# Minibinder design against a DUF2299 family protein

The target is a DUF2299 family protein from Candidatus Lokiarchaeota archaeon.

Target sequence: MKNLTEAAILERENLSKIILNDFISDNNDSIKSKYLLVIKSRTSDCLKLTIYPLNNNRIIKITLREEKISNENVNILINILKNLNVLHTSGLTSKGSNLFYECYLNYDLLEIEDQSLGIIGISINKLKDLIKNIKIEEITLNKRIDSKNEQLDSEY

Starting binder: MSEEEKIIEKLLEIAEKAIKKFKKDHYVEIEVDKNGEIIVRIYTYDEDGNSASVEEEFHFKLGEVFN

Here is the predicted structure of the unmutated complex.
Amino acid sequence: MKNLTEAAILERENLSKIILNDFISDNNDSIKSKYLLVIKSRTSDCLKLTIYPLNNNRIIKITLREEKISNENVNILINILKNLNVLHTSGLTSKGSNLFYECYLNYDLLEIEDQSLGIIGISINKLKDLIKNIKIEEITLNKRIDSKNEQLDSEY
Amino acid sequence: MSEEEKIIEKLLEIAEKAIKKFKKDHYVEIEVDKNGEIIVRIYTYDEDGNSASVEEEFHFKLGEVFN
């Protein structure tokens, strides 16, 4: 109900094929990312898109929601977030009686689940211990351009 | 399908053209206000990758995007 941001990952090649065909062939001299992360946020009277080039076709979104959080736990939260090397954040906001935060991490689920991979896994576990209402999602390649249904077929 | 989705696709086209102009790891921020004013900001990462600064900023009207 209270998403501050929405995101999708697109292939740059598919975007070019739909909109501009000659764009790619002229400028493939340098290293380019293969994907775009598109994050939509709406604030006040403004639609904002933030577009990140990505080499990965997946990214992690973390959604934190807490109705009351102590000042002590806010400080702990901020320190944990510093260790996550966040790519993009909604910022820490409050809406009504709810405290809300969303962030995007350029890691995959294996990096998050394998706590032996160092500080990222440890920090995620600390975050889970601190915030009861936490959602960790993997955002993967969006094939909407190839399919008429907004919801991709998952019947593999 | 929706008007918002069509606008987003056009804004993505602008973003690709902006990124093409700068060949390094950049990201693009596009704001569209209710008056149809579009601000495109191209950010470049610092060497640590922790923060970014505006490399260039462009201003358009929505009608100029659909040429």

None of these binders has been made or tested, so every structure and binding effect here is a prediction.

## Strand 1 and the first half of helix 1

The first candidate is E29D, which is predicted to be detrimental to binding. E29 sits in the binder's first strand, where it lies against target K48 and forms a salt bridge with it. Aspartate keeps the charge but is one methylene shorter, and the complex can no longer be modelled reliably. Reach may matter here as well as charge. The starting design remains the current lead.

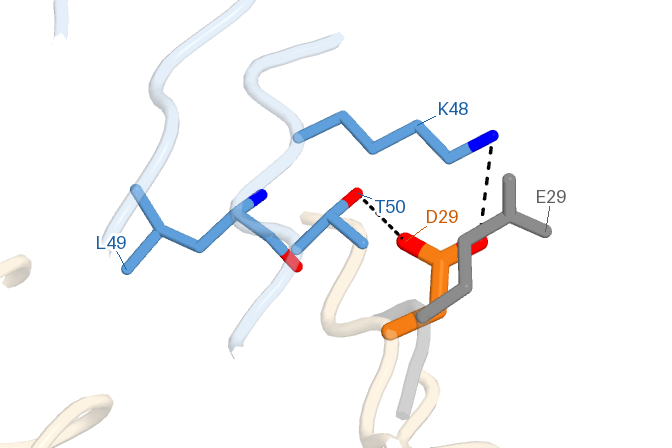
E29D near target K48, L49 and T50, with the old side chain in gray, the new one in orange and target residues in blue. Only one of the repeated predictions is pictured each time, with dashes for its possible hydrogen bonds; a bond that most other predictions lack is treated as absent in the text.

After I8V, in helix 1, the predicted affinity is about the same. Isoleucine only grazes target K40 and L49, and valine grazes L47 and L49. Elsewhere, binder K17 picks up a contact with target F23. Trimming a methyl group from such a loose contact apparently costs little, and the current lead keeps I8.

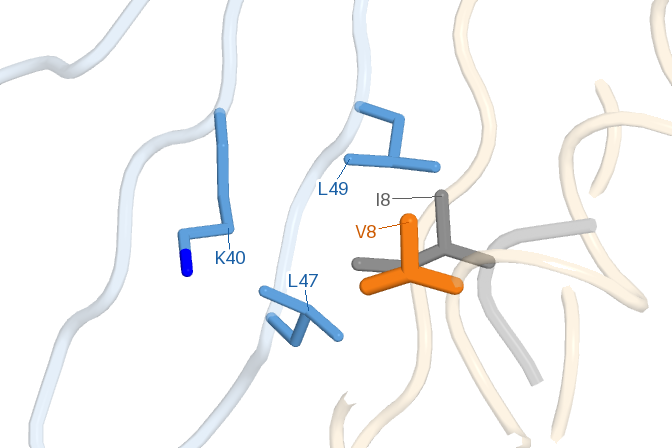
I8V with target K40, L47 and L49.

E13H is predicted to make no real difference to binding. This helix 1 glutamate rests against target I19 and L20, while histidine reaches only I19. With no salt bridge to lose, the charge looks dispensable. The mutation is not carried forward.

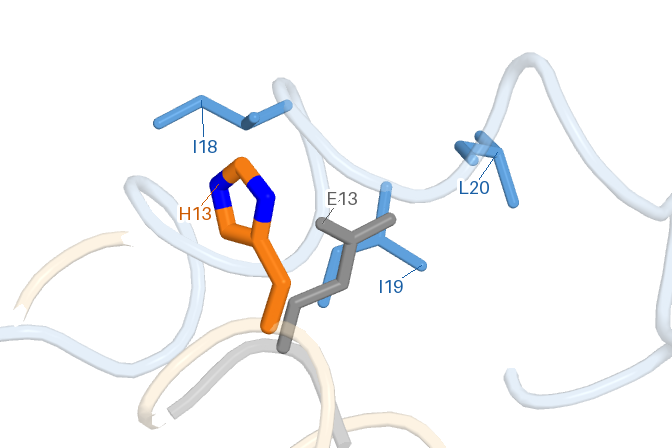
E13H beside target I18, I19 and L20.

As far as binding the target goes, E29K is expected to be detrimental. It puts a positive charge where glutamate paired with target K48, and the prediction yields no dependable binding mode. Repulsion is plausible, but the negatively charged aspartate also fares worse, so the position seems to need both the charge and the length of glutamate. E29 stays.

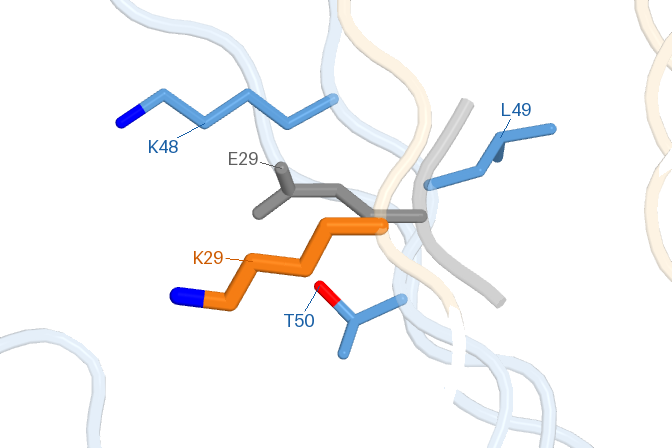
E29K with target K48, L49 and T50.

With E5I, the computed affinity is lower. E5, near the start of helix 1, only brushes target R144, and isoleucine makes no consistent contact with the target. That small change hardly explains the result, though a loose attraction between glutamate and arginine could contribute. The current lead is unchanged.

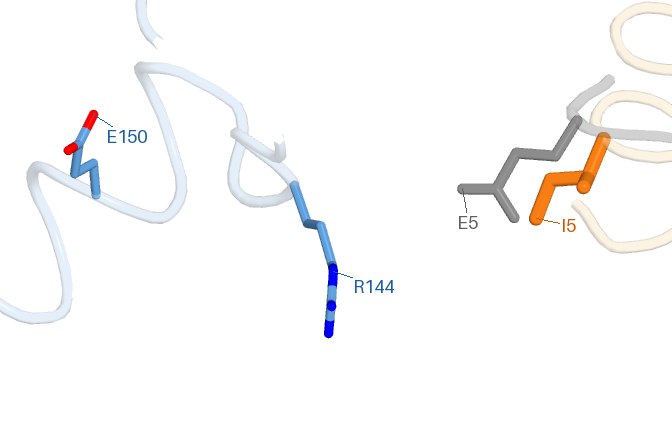
E5I with target R144 and E150.

E5Y is expected to impair binding too. The light touch on target R144 gives way to a model too uncertain to read contacts from. Both a branched and an aromatic replacement fare worse, perhaps because each removes the charge, and the current lead keeps E5.

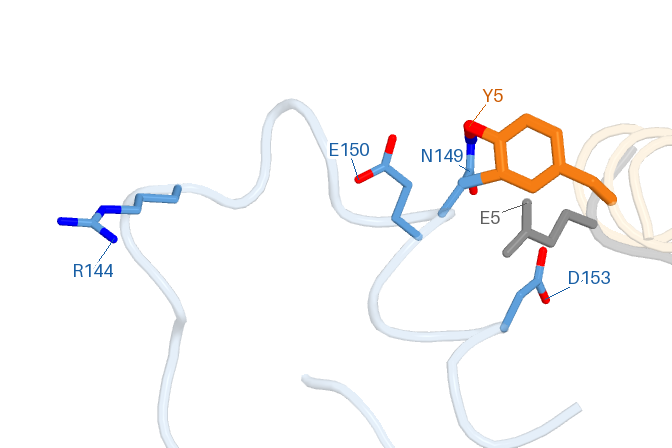
E5Y with target R144, N149, E150 and D153.

## The surface around target R12, I51 and Y52

E16N is predicted to be beneficial for binding. In helix 1, E16 lies against target R12 and forms a salt bridge with it. Asparagine instead hydrogen-bonds to R12, including through a backbone group, and touches target L15. Binder I19 also comes into contact with R12. The shorter, neutral amide may simply fit better, enough to outweigh the lost charge pair. This candidate becomes the current lead.

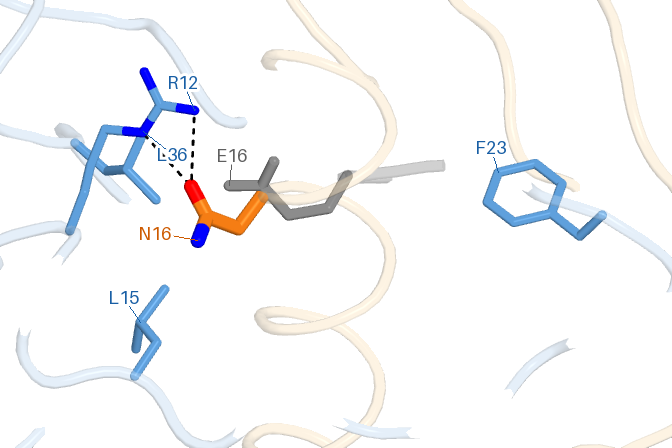
E16N among target R12, L15, F23 and L36.

After Y27A, the modelled affinity is much lower. The tyrosine lies in strand 1 with its ring against target T50 and Y52, next to the stretch of binder backbone that pairs with the target's strand. Alanine removes the ring, and no convincing complex emerges. That suggests the ring helps anchor the paired strands. The mutation is dropped.

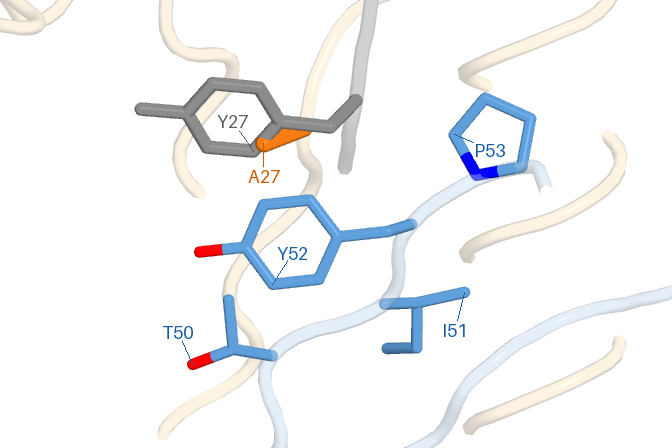
Y27A with target T50, I51, Y52 and P53.

Y27F is predicted to improve binding. Phenylalanine rests on target T50 and Y52 just as tyrosine does, so the contacts don't explain the gain. One possibility is that the hydroxyl pays a price for leaving water without finding a partner. The current lead now carries E16N/Y27F.

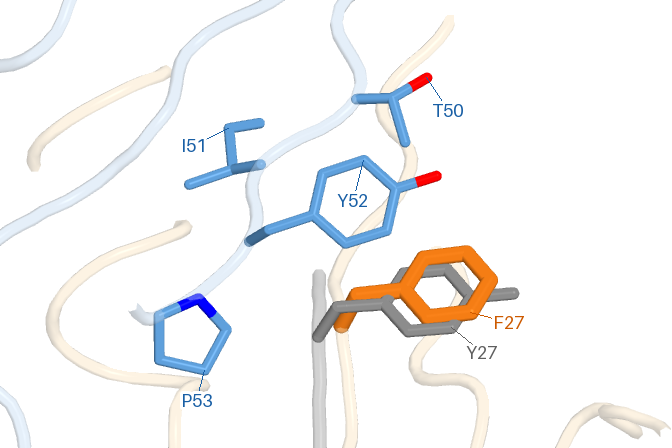
Y27F against target T50, I51, Y52 and P53.

For binding, I19F is predicted to be detrimental. Binder I19, in helix 1, sits against target R12 and P53. Phenylalanine keeps P53, reaches target I31, L36 and I51, and comes with a backbone hydrogen bond to target S30, but it loses R12. A wider set of neighbours need not mean a better fit, and the ring may be too bulky for this spot. The isoleucine is retained.

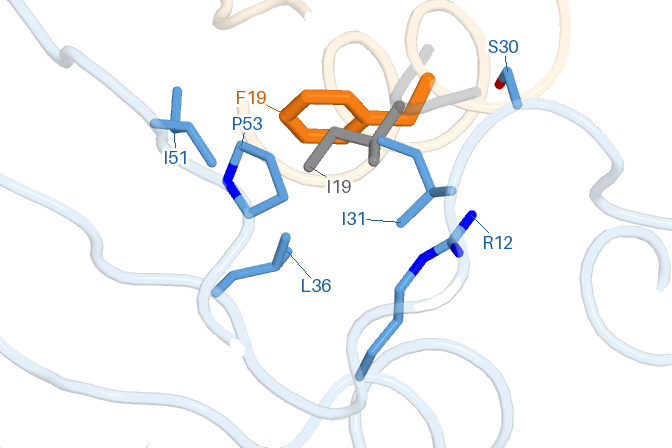
I19F with target R12, S30, I31, L36, I51 and P53.

Following A15H, the expected affinity is lower. The small helix 1 alanine tucks against target I51, and histidine touches both I51 and L36. However, binder N16 loses a hydrogen bond to target R12, binder I19 leaves target P53, and binder I30 leaves target I51. The larger, more polar side chain appears to prop the surfaces apart, so A15 stays.

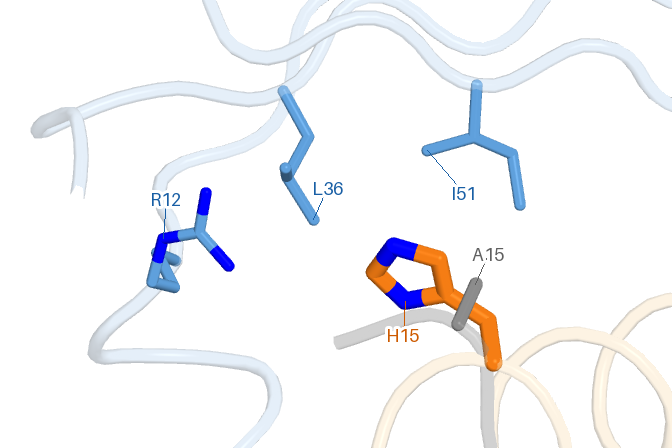
A15H near target R12, L36 and I51.

F27W is expected to weaken binding. Phenylalanine covers target T50 and Y52, whereas tryptophan keeps only Y52, and the binder shifts on the target. Binder F22 takes up contact with target P53 as binder I19 gives it up. The indole seems too large to sit where the phenyl ring does, and the current lead holds.

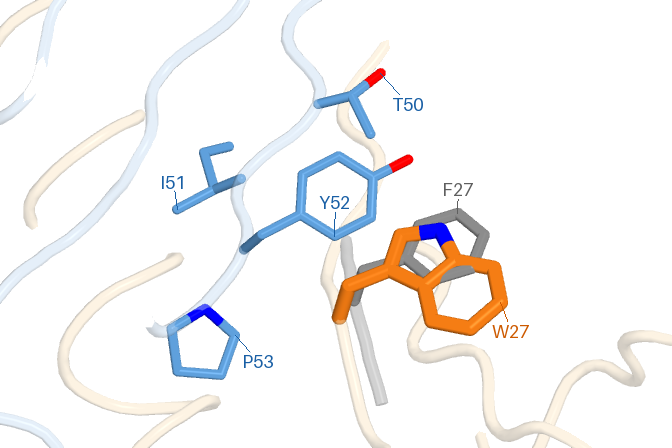
F27W with target T50, I51, Y52 and P53.

As for F27L, it is predicted to be strongly detrimental to binding. Leucine also keeps target Y52 and loses T50. Helix 1 suffers as well: A15 parts from target I51, I19 from target P53, and N16 loses a hydrogen bond to target R12. Binder D25 gains a salt bridge with R12, a contact with target K32 and a hydrogen bond to the backbone of target S33, but these evidently don't compensate. Hydrophobicity alone seems insufficient at position 27, where a flat six-membered ring does best. F27 is kept.

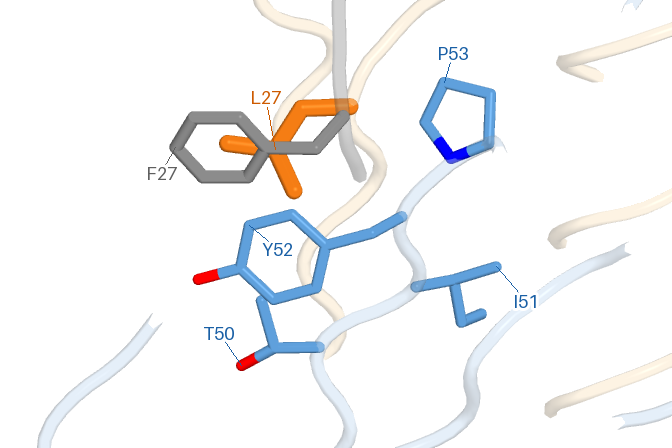
F27L with target T50, I51, Y52 and P53.

## The target's S44–C46 loop and the region around L49

After D33F, the predicted affinity is higher. At the end of strand 1, aspartate makes only glancing contact with target C46. Phenylalanine settles against both D45 and C46, and binder K34 gains a hydrogen bond to the backbone of target S44. The ring probably covers this loop better, and removing a negative charge near D45 may also help. The current lead becomes E16N/Y27F/D33F.

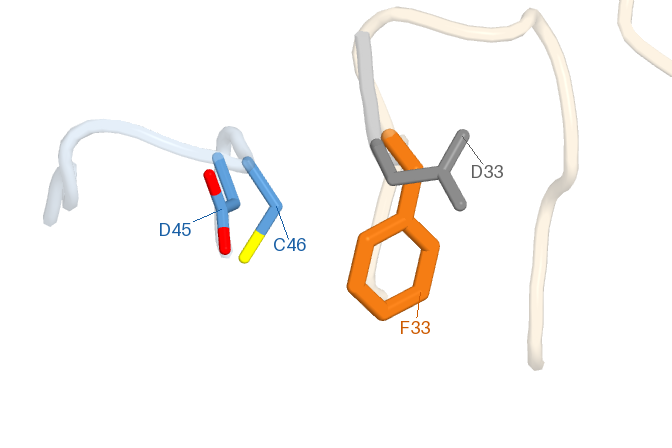
D33F with target D45 and C46, the old binder superimposed on the new pose.

I8Q is predicted to impair binding severely. In the current lead, I8 sits properly against target L49, while glutamine only skims K40 and L49. The binder moves, its I30 losing target I51 and its F33 losing target D45. Since valine was tolerated in the starting design, the likely problem is a polar amide in a hydrophobic spot. I8 stays.

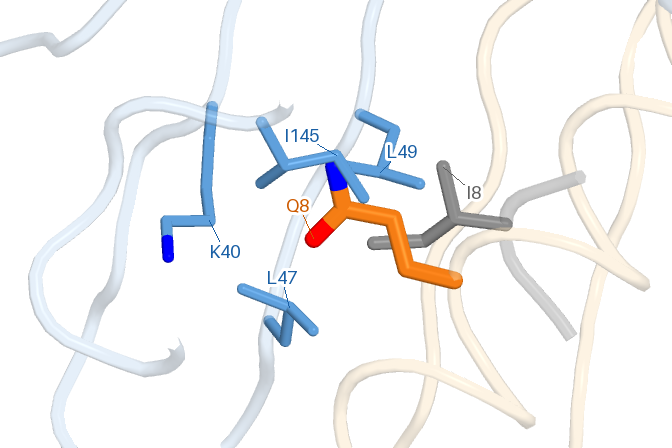
I8Q with target K40, L47, L49 and I145.

In terms of binding, F33R is expected to be detrimental. The phenylalanine's close contact with target D45 and C46 fades to a light touch with arginine, and no salt bridge to D45 appears. With both aspartate and arginine behind phenylalanine, the site seems to reward a snug nonpolar surface more than either charge. The current lead keeps F33.

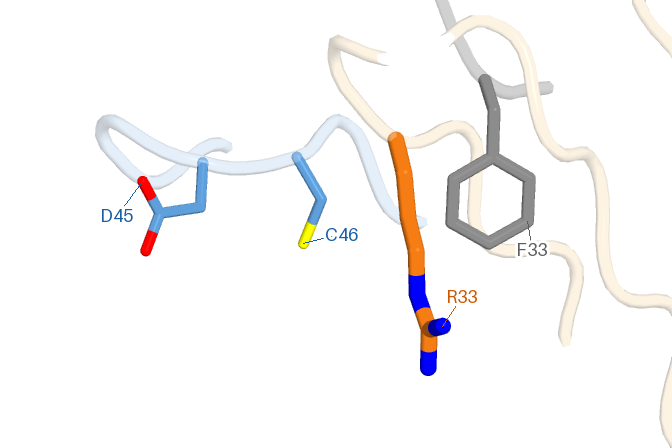
F33R beside target D45 and C46.

## The periphery of the interface and strand 3

With E13Q, the computed affinity is essentially the same. In the current lead, E13 just brushes target I18 and I19, and glutamine lies more closely against both. The extra contact brings no clear gain, which agrees with the histidine result in suggesting a tolerant position. The mutation is not adopted.

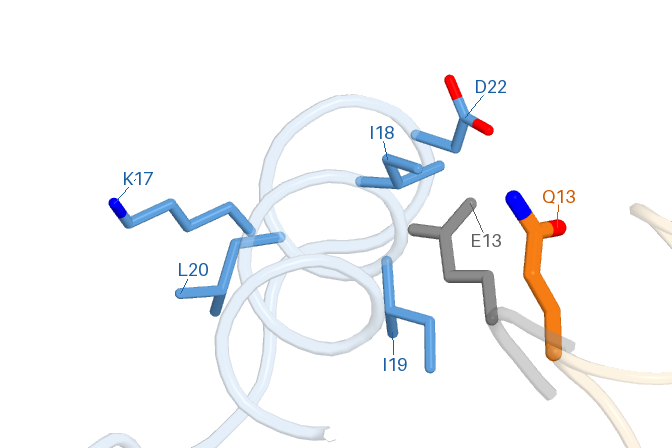
E13Q with target K17, I18, I19, L20 and D22.

F60E is expected to impair binding. Neither side chain at this strand 3 position makes lasting contact with the target, yet the binder shifts and its E4 loses the salt bridge to target K40. The effect is presumably indirect: replacing an aromatic group with a charge may disturb the binder's own packing and the placement of helix 1. F60 is retained.

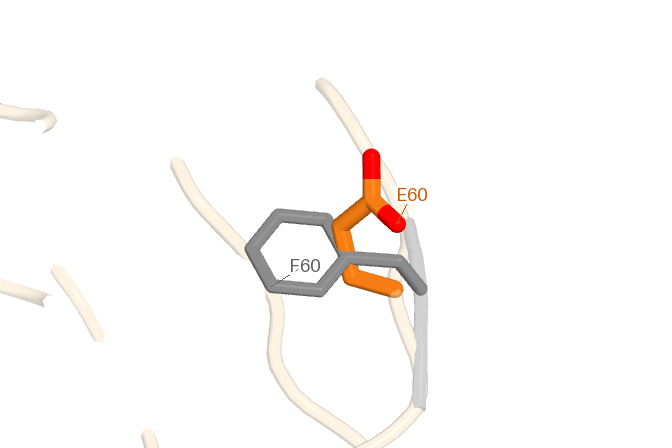
F60E, with the old binder superimposed on the new pose and no target residue near enough to show.

As far as binding goes, E4N is predicted to be detrimental. At the start of helix 1, E4 forms salt bridges with target K40 and R42. The shorter, uncharged asparagine holds no stable contact, and the binder changes position. The same substitution helped at position 16, but there the amide found new partners, and here it finds none. E4 stays.

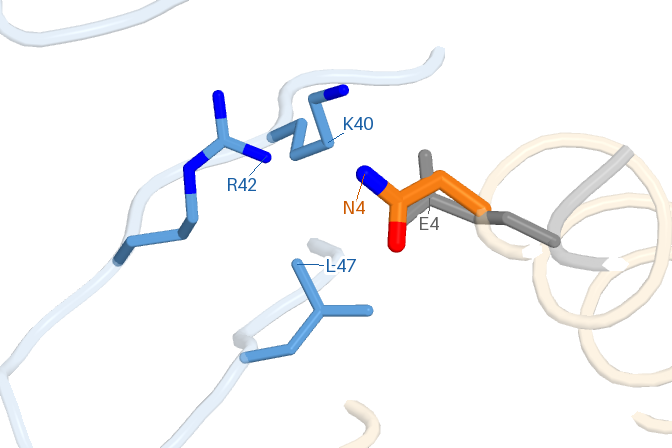
E4N with target K40, R42 and L47.

## What this target wants from a binder

The best design overall carries E16N/Y27F/D33F. It is predicted to bind far better than the starting design, and its interface is modelled with confidence.

Final binder: MSEEEKIIEKLLEIANKAIKKFKKDHFVEIEVFKNGEIIVRIYTYDEDGNSASVEEEFHFKLGEVFN

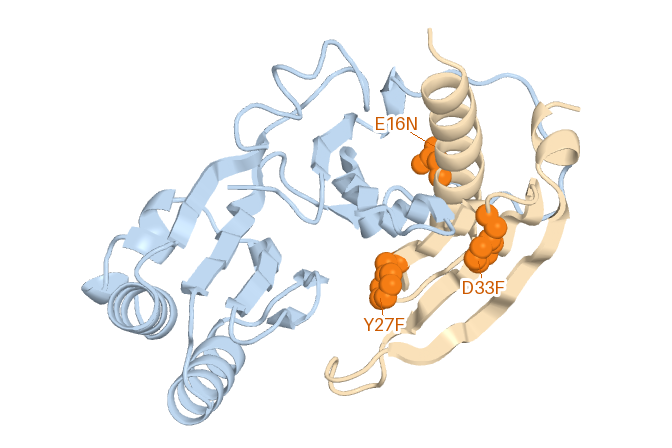
The whole final complex, with the target in pale blue, the binder in pale orange and the side chains that differ from the start as orange spheres.

The predictions favor an interface built on strand pairing, with the backbones of binder V28, I30, V32 and K34 hydrogen-bonded to target I51, L49, L47 and D45. Phenylalanine is the preferred residue at both ends of this strand, at position 27 against target T50 and Y52 and at position 33 against target D45 and C46. Between them, position 29 does best with glutamate facing target K48.

Along helix 1, the models favor glutamate at position 4 for target K40 and R42, an aliphatic side chain at 8 for target L49, and a small one at 15 for target I51. Near target R12 they prefer asparagine at 16 and isoleucine at 19. Position 13 accepts each polar residue tried, while E5 and F60 are worth keeping for less clear reasons.

The predictions argue against extra bulk at binder positions 15 and 19, a polar group at 8, a charge at 33 or 60, and shortening the glutamates at 4 and 29 or changing their charge. At 27, avoid both removing the ring and enlarging it to an indole. Throughout, new contacts seem worth little when they displace the ones that already seat the binder.